Side-chain swaps in a minibinder against an R3H domain-containing protein

The target is an R3H domain-containing protein from Bacteria candidate phyla, possibly a single domain of it.

Target sequence: MNQEVKDFLQQMVKDFFAEWPVRPEIDLEETDSVIVLRVQTGRDFMFIQPNPQPVLALQHLWRVILKNRFPDLTHKLVVDIGNFRDNQQKTIDKLVLEAILTIKVSGNAVHLAPMSSFERRLVHSKVAEEEGFTSGSEGVGVDRHVVIRVSGK

Starting binder sequence: MSEEEYRELLKKIYRGTWRVIKKELEFMGIDTEELEKKYEEIMNSSKDLAEFLRAMTELFEEAVEEFKQ

In silico complex, binder last:
């Protein structure tokens, strides 16, 4: 997609969220046939998941507006508005619980893949909720990662 | 979440939606006065949640038809 289309989509999202208390994080991804507009807005949209109708209506409307402004554009717009922080937490929760299961079977500490300092904080927090397990960070820079083990060794 | 908290979230979503619609219709030179009156009537109404959702859906479907002209 050209820069004019990208600029238009980013501005449309900013206009939609103009009165919201947080600035949206916008990510655009393109294939030959699809433009994926990902918008991270904090926790507010988590409540839409059981009833997706407001988000689907929004996607339909944004598709119509995009087609009107760029009639030669052949891509289909897909809109993904979500709670980025909650999704990240769910991913971390799964990693920690899988590591704990591995430790229960093997007895050996588990070294997680390198991750950001924020992600490491989420891991430590989740491990602290699990009785009998502890965690620490190892490595430097891009190699820094969390190790999970049985408490007291 | 309470029904009241969910209704307030929907109102924020619909306010943002209307902001985008109004801007685009005005860019096309279309008079938005009648649609805006309907929008305000629904936003200020005391409809139950299901009626509120249905009324807003119908309003935005009407607005979408303006883009097809």
């Amino acid at each position: 997609m050209n820069q004019e289309v990208k600029d238009f989509l980013q501005q449309m999202v900013k206009d939609f969220f103009a009165e919201w208390p947080v600035r949206p994080e916008i990510d655009l991804e393109e294939t030959d046939s699809v433009i994926v507009l990902r918008v991270q807005t904090g926790r507010d949209f988590m409540f839409i998941q059981p009833n997706p109708q407001p988000v689907l209506a929004l996607q339909h409307l944004w598709r119509v507006i995009l087609k009107n402004r760029f009639p030669d554009l052949t891509h289909k717009l897909v809109v993904d508005i979500g709670n980025f922080r909650d999704n990240q937490q769910k991913t971390i929760d799964k990693l920690v619980l899988e590591a704990i299961l591995t430790i229960k079977v093997s007895g050996n500490a588990v070294h997680l893949a390198p991750m950001s300092s924020f992600e490491r904080r989420l891991v430590h927090s989740k491990v602290a909720e699990e009785e009998g397990f502890t965690s620490g960070s190892e490595g430097v820079g891009v190699d820094r990662h969390v190790v999970i083990r049985v408490s007291g060794k | 979440m309470s029904e009241e908290e969910y209704r307030e979230l929907l109102k924020k979503i619909y306010r943002g939606t209307w902001r985008v619609i109004k801007k685009e219709l005005e860019f096309m030179g279309i008079d938005t006065e009648e649609l805006e009156k309907k929008y305000e009537e629904i936003m200020n109404s005391s409809k139950d949640l299901a009626e509120f959702l249905r009324a807003m859906t119908e309003l935005f479907e009407e607005a979408v038809e303006e883009f097809k002209q």

Every structure and every effect on binding described here is a computational prediction, not a measurement.

1. The first step swaps binder Lys23 for phenylalanine, and the Lys23Phe mutant is classed as strongly affinity-reducing in the prediction. Lys23, on the binder's first helix, forms a salt bridge with target Asp15, whereas Phe23 makes no lasting contact. An uncharged ring cannot pair with a carboxylate, which probably accounts for the loss.

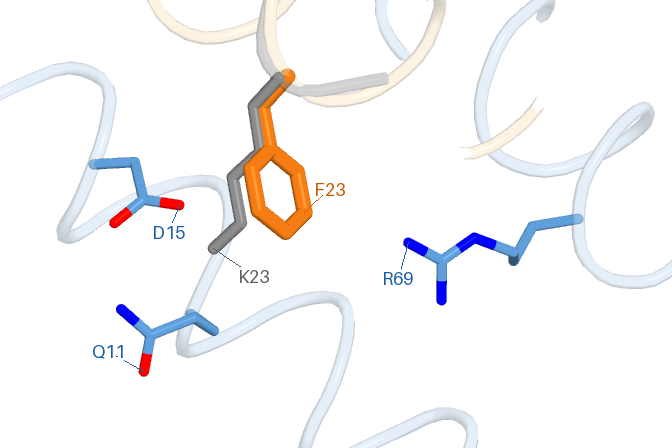
Lys23Phe beside target Gln11, Asp15 and Arg69, with the old side chain in gray, the new one in orange and the target's residues in blue. Here and below, any dashes link polar atoms that lie close in one sampled model; the text follows the consensus of the predictions, so the two can differ.

2. In the modelled complex, Tyr6Phe with Gly16Val is a strongly affinity-reducing change. In the starting binder's first helix, Tyr6 grazes target Asn51 and Pro54, and Gly16 grazes target Phe16. The variant cannot be placed reliably on the target. A branched valine may not fit where glycine sat, but the missing tyrosine hydroxyl could also matter.

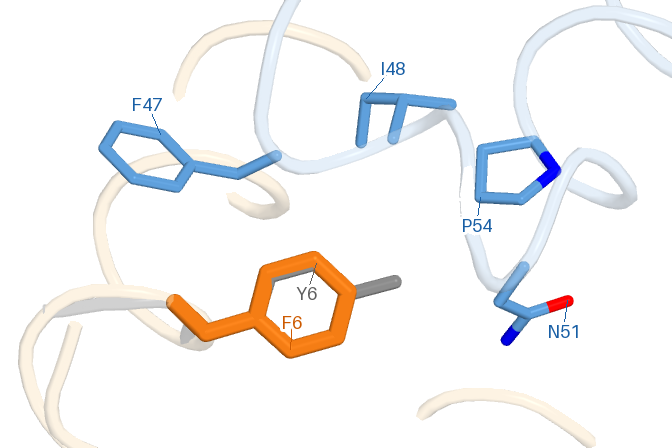
Tyr6Phe near target Phe47, Ile48, Asn51 and Pro54, with the variant laid onto the earlier design's pose.

3. The Val20Leu and Glu24Arg variant is predicted to bind far less strongly. Binder Val20 packs against target Met12, Asp15 and Phe16, while Glu24 rests on target Phe8 and Ile65 and forms a salt bridge with Arg69. No dependable pose emerges after the swaps. Leucine may crowd a snug site, and arginine reverses a complementary charge; either could be responsible.

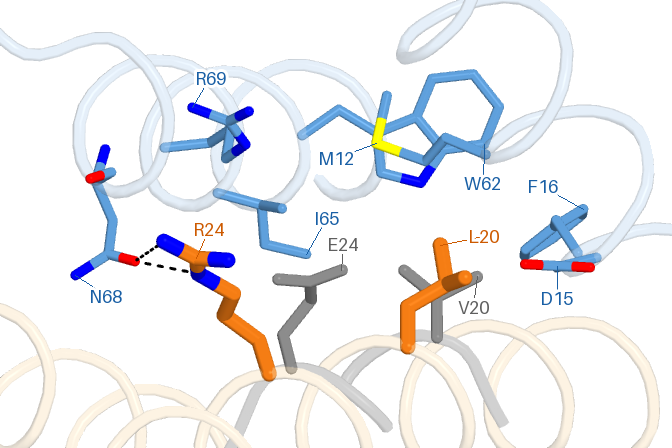
Val20Leu and Glu24Arg with target Met12, Asp15, Phe16, Ile65 and Arg69.

4. Lys23Asn with Phe27Glu is a large predicted loss for binding. The swaps remove the binder's positive charge beside target Asp15 and the ring lying against target Arg69, and the variant's position becomes uncertain. Glutamate might seem a natural partner for Arg69, but its effect cannot be separated from the loss of Lys23.

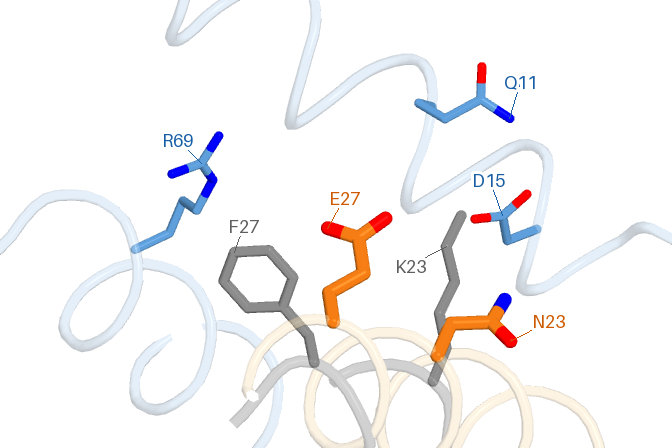
Lys23Asn and Phe27Glu with target Gln11, Asp15 and Arg69.

5. The mutant carrying Leu9Met and Leu53Ala is classed as affinity-neutral in the prediction. Leu9, in the binder's first helix, packs against target Trp20 and Phe47, while Met9 only brushes target Met46. Position 53, on the third helix, has no persistent contact with either side chain. The contacts do not explain why the lost packing costs so little. The starting binder remains the best design so far.

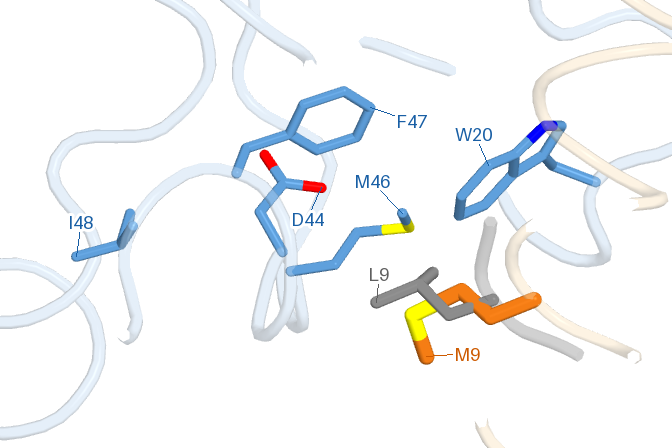
Leu9Met among target Trp20, Asp44, Met46, Phe47 and Ile48.

6. For the binder in complex with the target, Phe27Thr is computed to be affinity-reducing. The binder's phenylalanine lies against target Arg69, which the shorter threonine hardly reaches. This suggests that position 27 needs enough length to cover the arginine side chain.

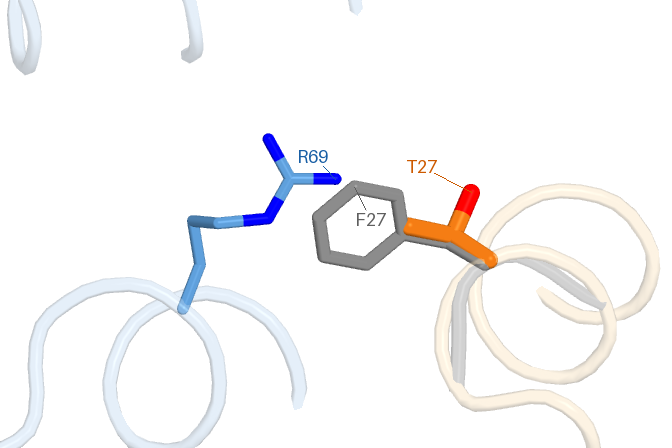
Phe27Thr beside target Arg69, with the old binder laid onto the new pose.

7. The Phe27Arg variant probably binds more strongly, according to the prediction. Binder Arg27 keeps the packing against target Arg69, despite bringing two positive charges close together. On the third helix, binder Phe67 gains a backbone hydrogen bond to target Asn68, and binder Lys68 now packs against target Val64. Arginines can stack through their flat guanidinium groups, so stacking and the added contacts may outweigh the repulsion. This variant becomes the best design so far.

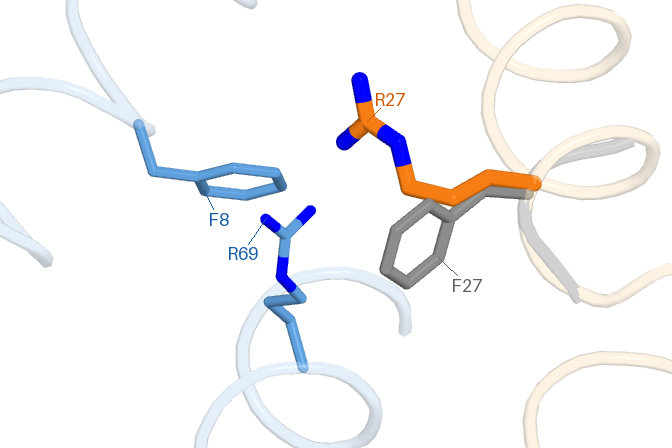
Phe27Arg with target Phe8 and Arg69.

8. Lys23His is a predicted loss for binding. The salt bridge to target Asp15 gives way to a glancing contact. Binder Leu9 also trades target Ile48 for Met46, Lys12 loses its salt bridge to target Asp44, and Ile13 leaves target Phe45. Histidine is shorter than lysine and mostly uncharged, so all three replacements at position 23 point to a need for a long, positive side chain.

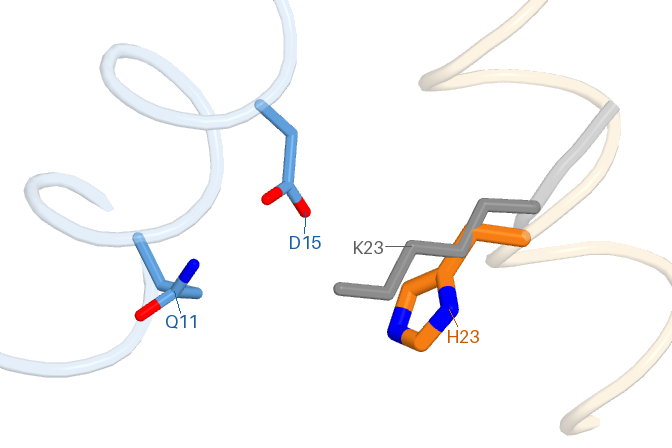
Lys23His with target Gln11 and Asp15.

9. The prediction classes the mutant with Lys12Leu and Glu24Gln as affinity-neutral. Binder Leu12 still packs against target Trp20 but cannot form lysine's salt bridge with Asp44. Gln24 keeps glutamate's contacts with target Phe8 and Ile65, while binder Leu9 loses target Ile48. In this design, packing at positions 12 and 24 appears to matter more than their charges. Neither swap is kept.

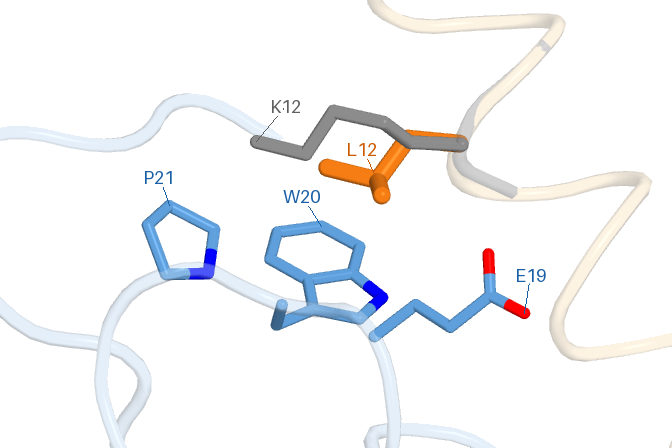
Lys12Leu with target Glu19, Trp20 and Pro21, with the old binder laid onto the new pose.

10. In the modelled complex, Ile13Phe with Phe67Ile is an affinity-enhancing change. Binder Ile13 touches target Phe16, Trp20, Phe45 and Ile48; Phe13 gives up Trp20 but extends to Pro54, Val55 and Leu58. Binder Ile67 retains target Val64 and Ile65, and packs against Asn68 in place of the backbone hydrogen bond. Binder Glu24 leaves target Phe8 and hydrogen-bonds to Asn68. The larger ring plausibly fills the hydrophobic patch better, although the two swaps share the credit. Both enter the best design so far.

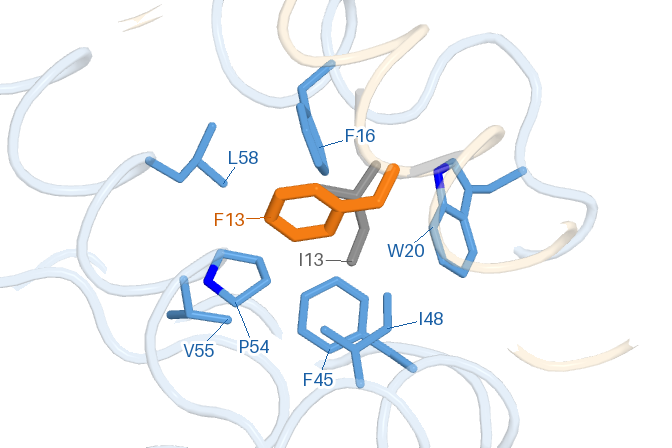
Ile13Phe among target Phe16, Trp20, Phe45, Ile48, Pro54, Val55 and Leu58.

11. The Met28Gln variant is expected to bind about as strongly. At this position on the binder's first helix, both side chains only skim target Asn68. Small changes elsewhere seem to cancel: for example, binder Val20 trades target Met12 for Leu61, and the hydrogen bond to target Asn68 passes from binder Glu24 to a backbone bond involving Ile67. Met28 is retained.

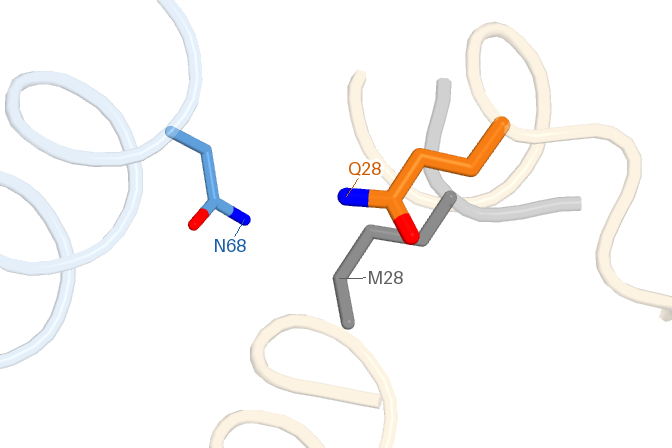
Met28Gln beside target Asn68.

12. Met28His is a large predicted loss for binding. Binder His28 turns methionine's faint contact with target Asn68 into a hydrogen bond, while binder Glu24 loses its own bond to that residue. The same loss is tolerated in step 11, so the contacts do not explain the drop. A rigid ring may suit this position less well than a flexible chain.

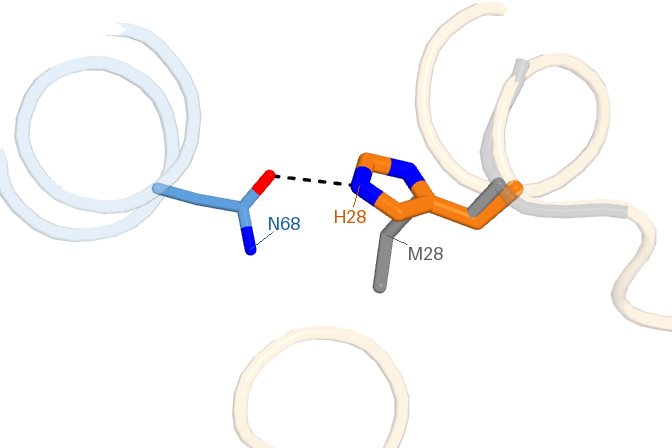
Met28His beside target Asn68.

13. The Lys68Trp mutant is computed to be affinity-neutral. Near the end of the binder's third helix, Trp68 keeps lysine's packing against target Val64 and adds target Lys67. Binder Glu24 exchanges its hydrogen bond to target Asn68 for a salt bridge with Arg69. The extra bulk brings no evident benefit, and the swap is not carried forward.

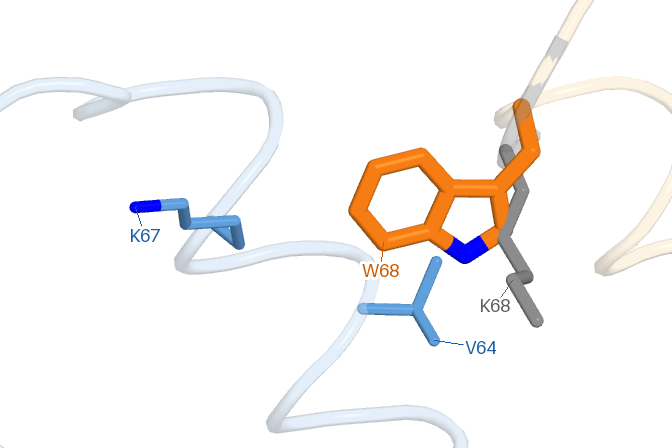
Lys68Trp with target Val64 and Lys67.

14. For the bound design, Arg19Lys is predicted to be an affinity-reducing change. Both binder side chains pack against target Asp15 and Ala18, but only arginine hydrogen-bonds to the backbone of Asp15. Since the charge is unchanged, the reach and hydrogen-bonding geometry of the guanidinium group are the likely difference.

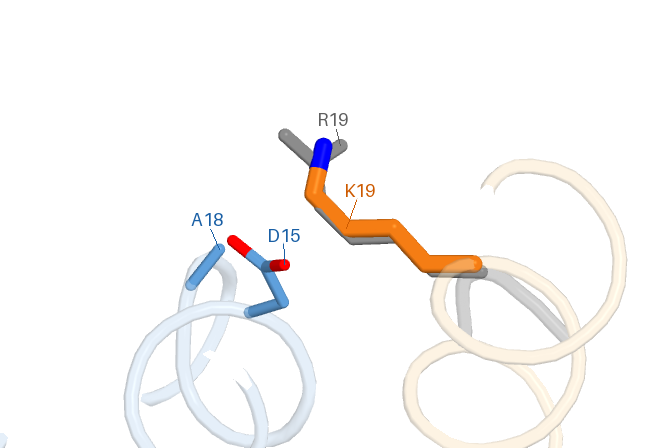
Arg19Lys with target Asp15 and Ala18.

15. The Phe13Val variant probably binds less strongly, by the prediction. Binder Val13 keeps target Phe16 but loses Phe45, Ile48, Pro54, Val55 and Leu58. New packing between binder Glu24 and target Arg69 does not compensate. Valine, smaller even than the original isoleucine, apparently leaves the hydrophobic patch underfilled.

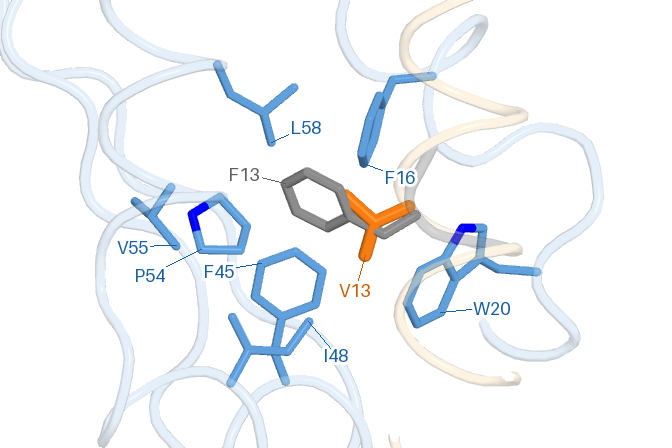
Phe13Val among target Phe16, Trp20, Phe45, Ile48, Pro54, Val55 and Leu58.

16. Leu9Phe is a predicted gain for binding. Binder Phe9 keeps leucine's contacts with target Trp20, Asp44, Phe47 and Ile48 and adds Phe45. The pose shifts: binder Phe13 leaves target Ile48, Pro54 and Val55, while binder Leu49 meets target Pro54, Ala50 meets target Gln53, and Glu24 returns to target Phe8. A ring probably suits these aromatic surroundings, though the repositioning may also contribute. The swap is kept.

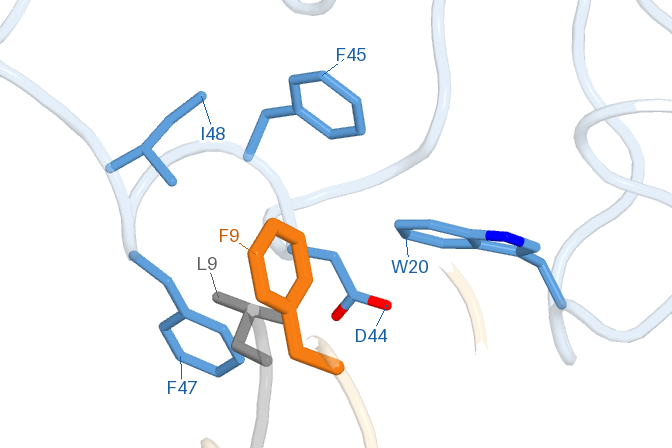
Leu9Phe among target Trp20, Asp44, Phe45, Phe47 and Ile48.

The best design overall carries Leu9Phe, Ile13Phe, Phe27Arg and Phe67Ile. It is predicted to bind far more strongly than the starting binder, with a confidently modelled interface.

Final binder sequence: MSEEEYREFLKKFYRGTWRVIKKELERMGIDTEELEKKYEEIMNSSKDLAEFLRAMTELFEEAVEEIKQ

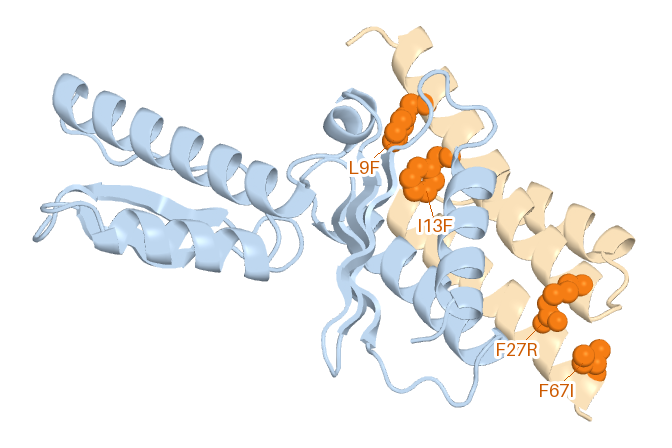
The whole final complex, with the target in pale blue, the binder in pale orange and the side chains that differ from the start as orange spheres.

The predictions favor a binder whose first helix presents large hydrophobic side chains, here phenylalanines at positions 9 and 13, to the patch formed by target Phe16, Trp20, Phe45, Phe47 and Ile48. They also favor Arg19 and Lys23 around target Asp15, supplying a backbone hydrogen bond and a salt bridge, and a long side chain at position 27, with arginine the best tried, against target Arg69. Binder Val20 and Ile21 add packing between these sites, while Leu53, Thr57 and Phe60 on the third helix cover the target helix from Pro54 to Asn68.

The swaps to avoid on this evidence are shrinking positions 13 or 27, removing the charge at 23, replacing Arg19 with lysine, and placing histidine at 28. Enlarging Gly16 or Val20 and reversing the charge at 24 are also suspect, although each is tested only alongside another swap.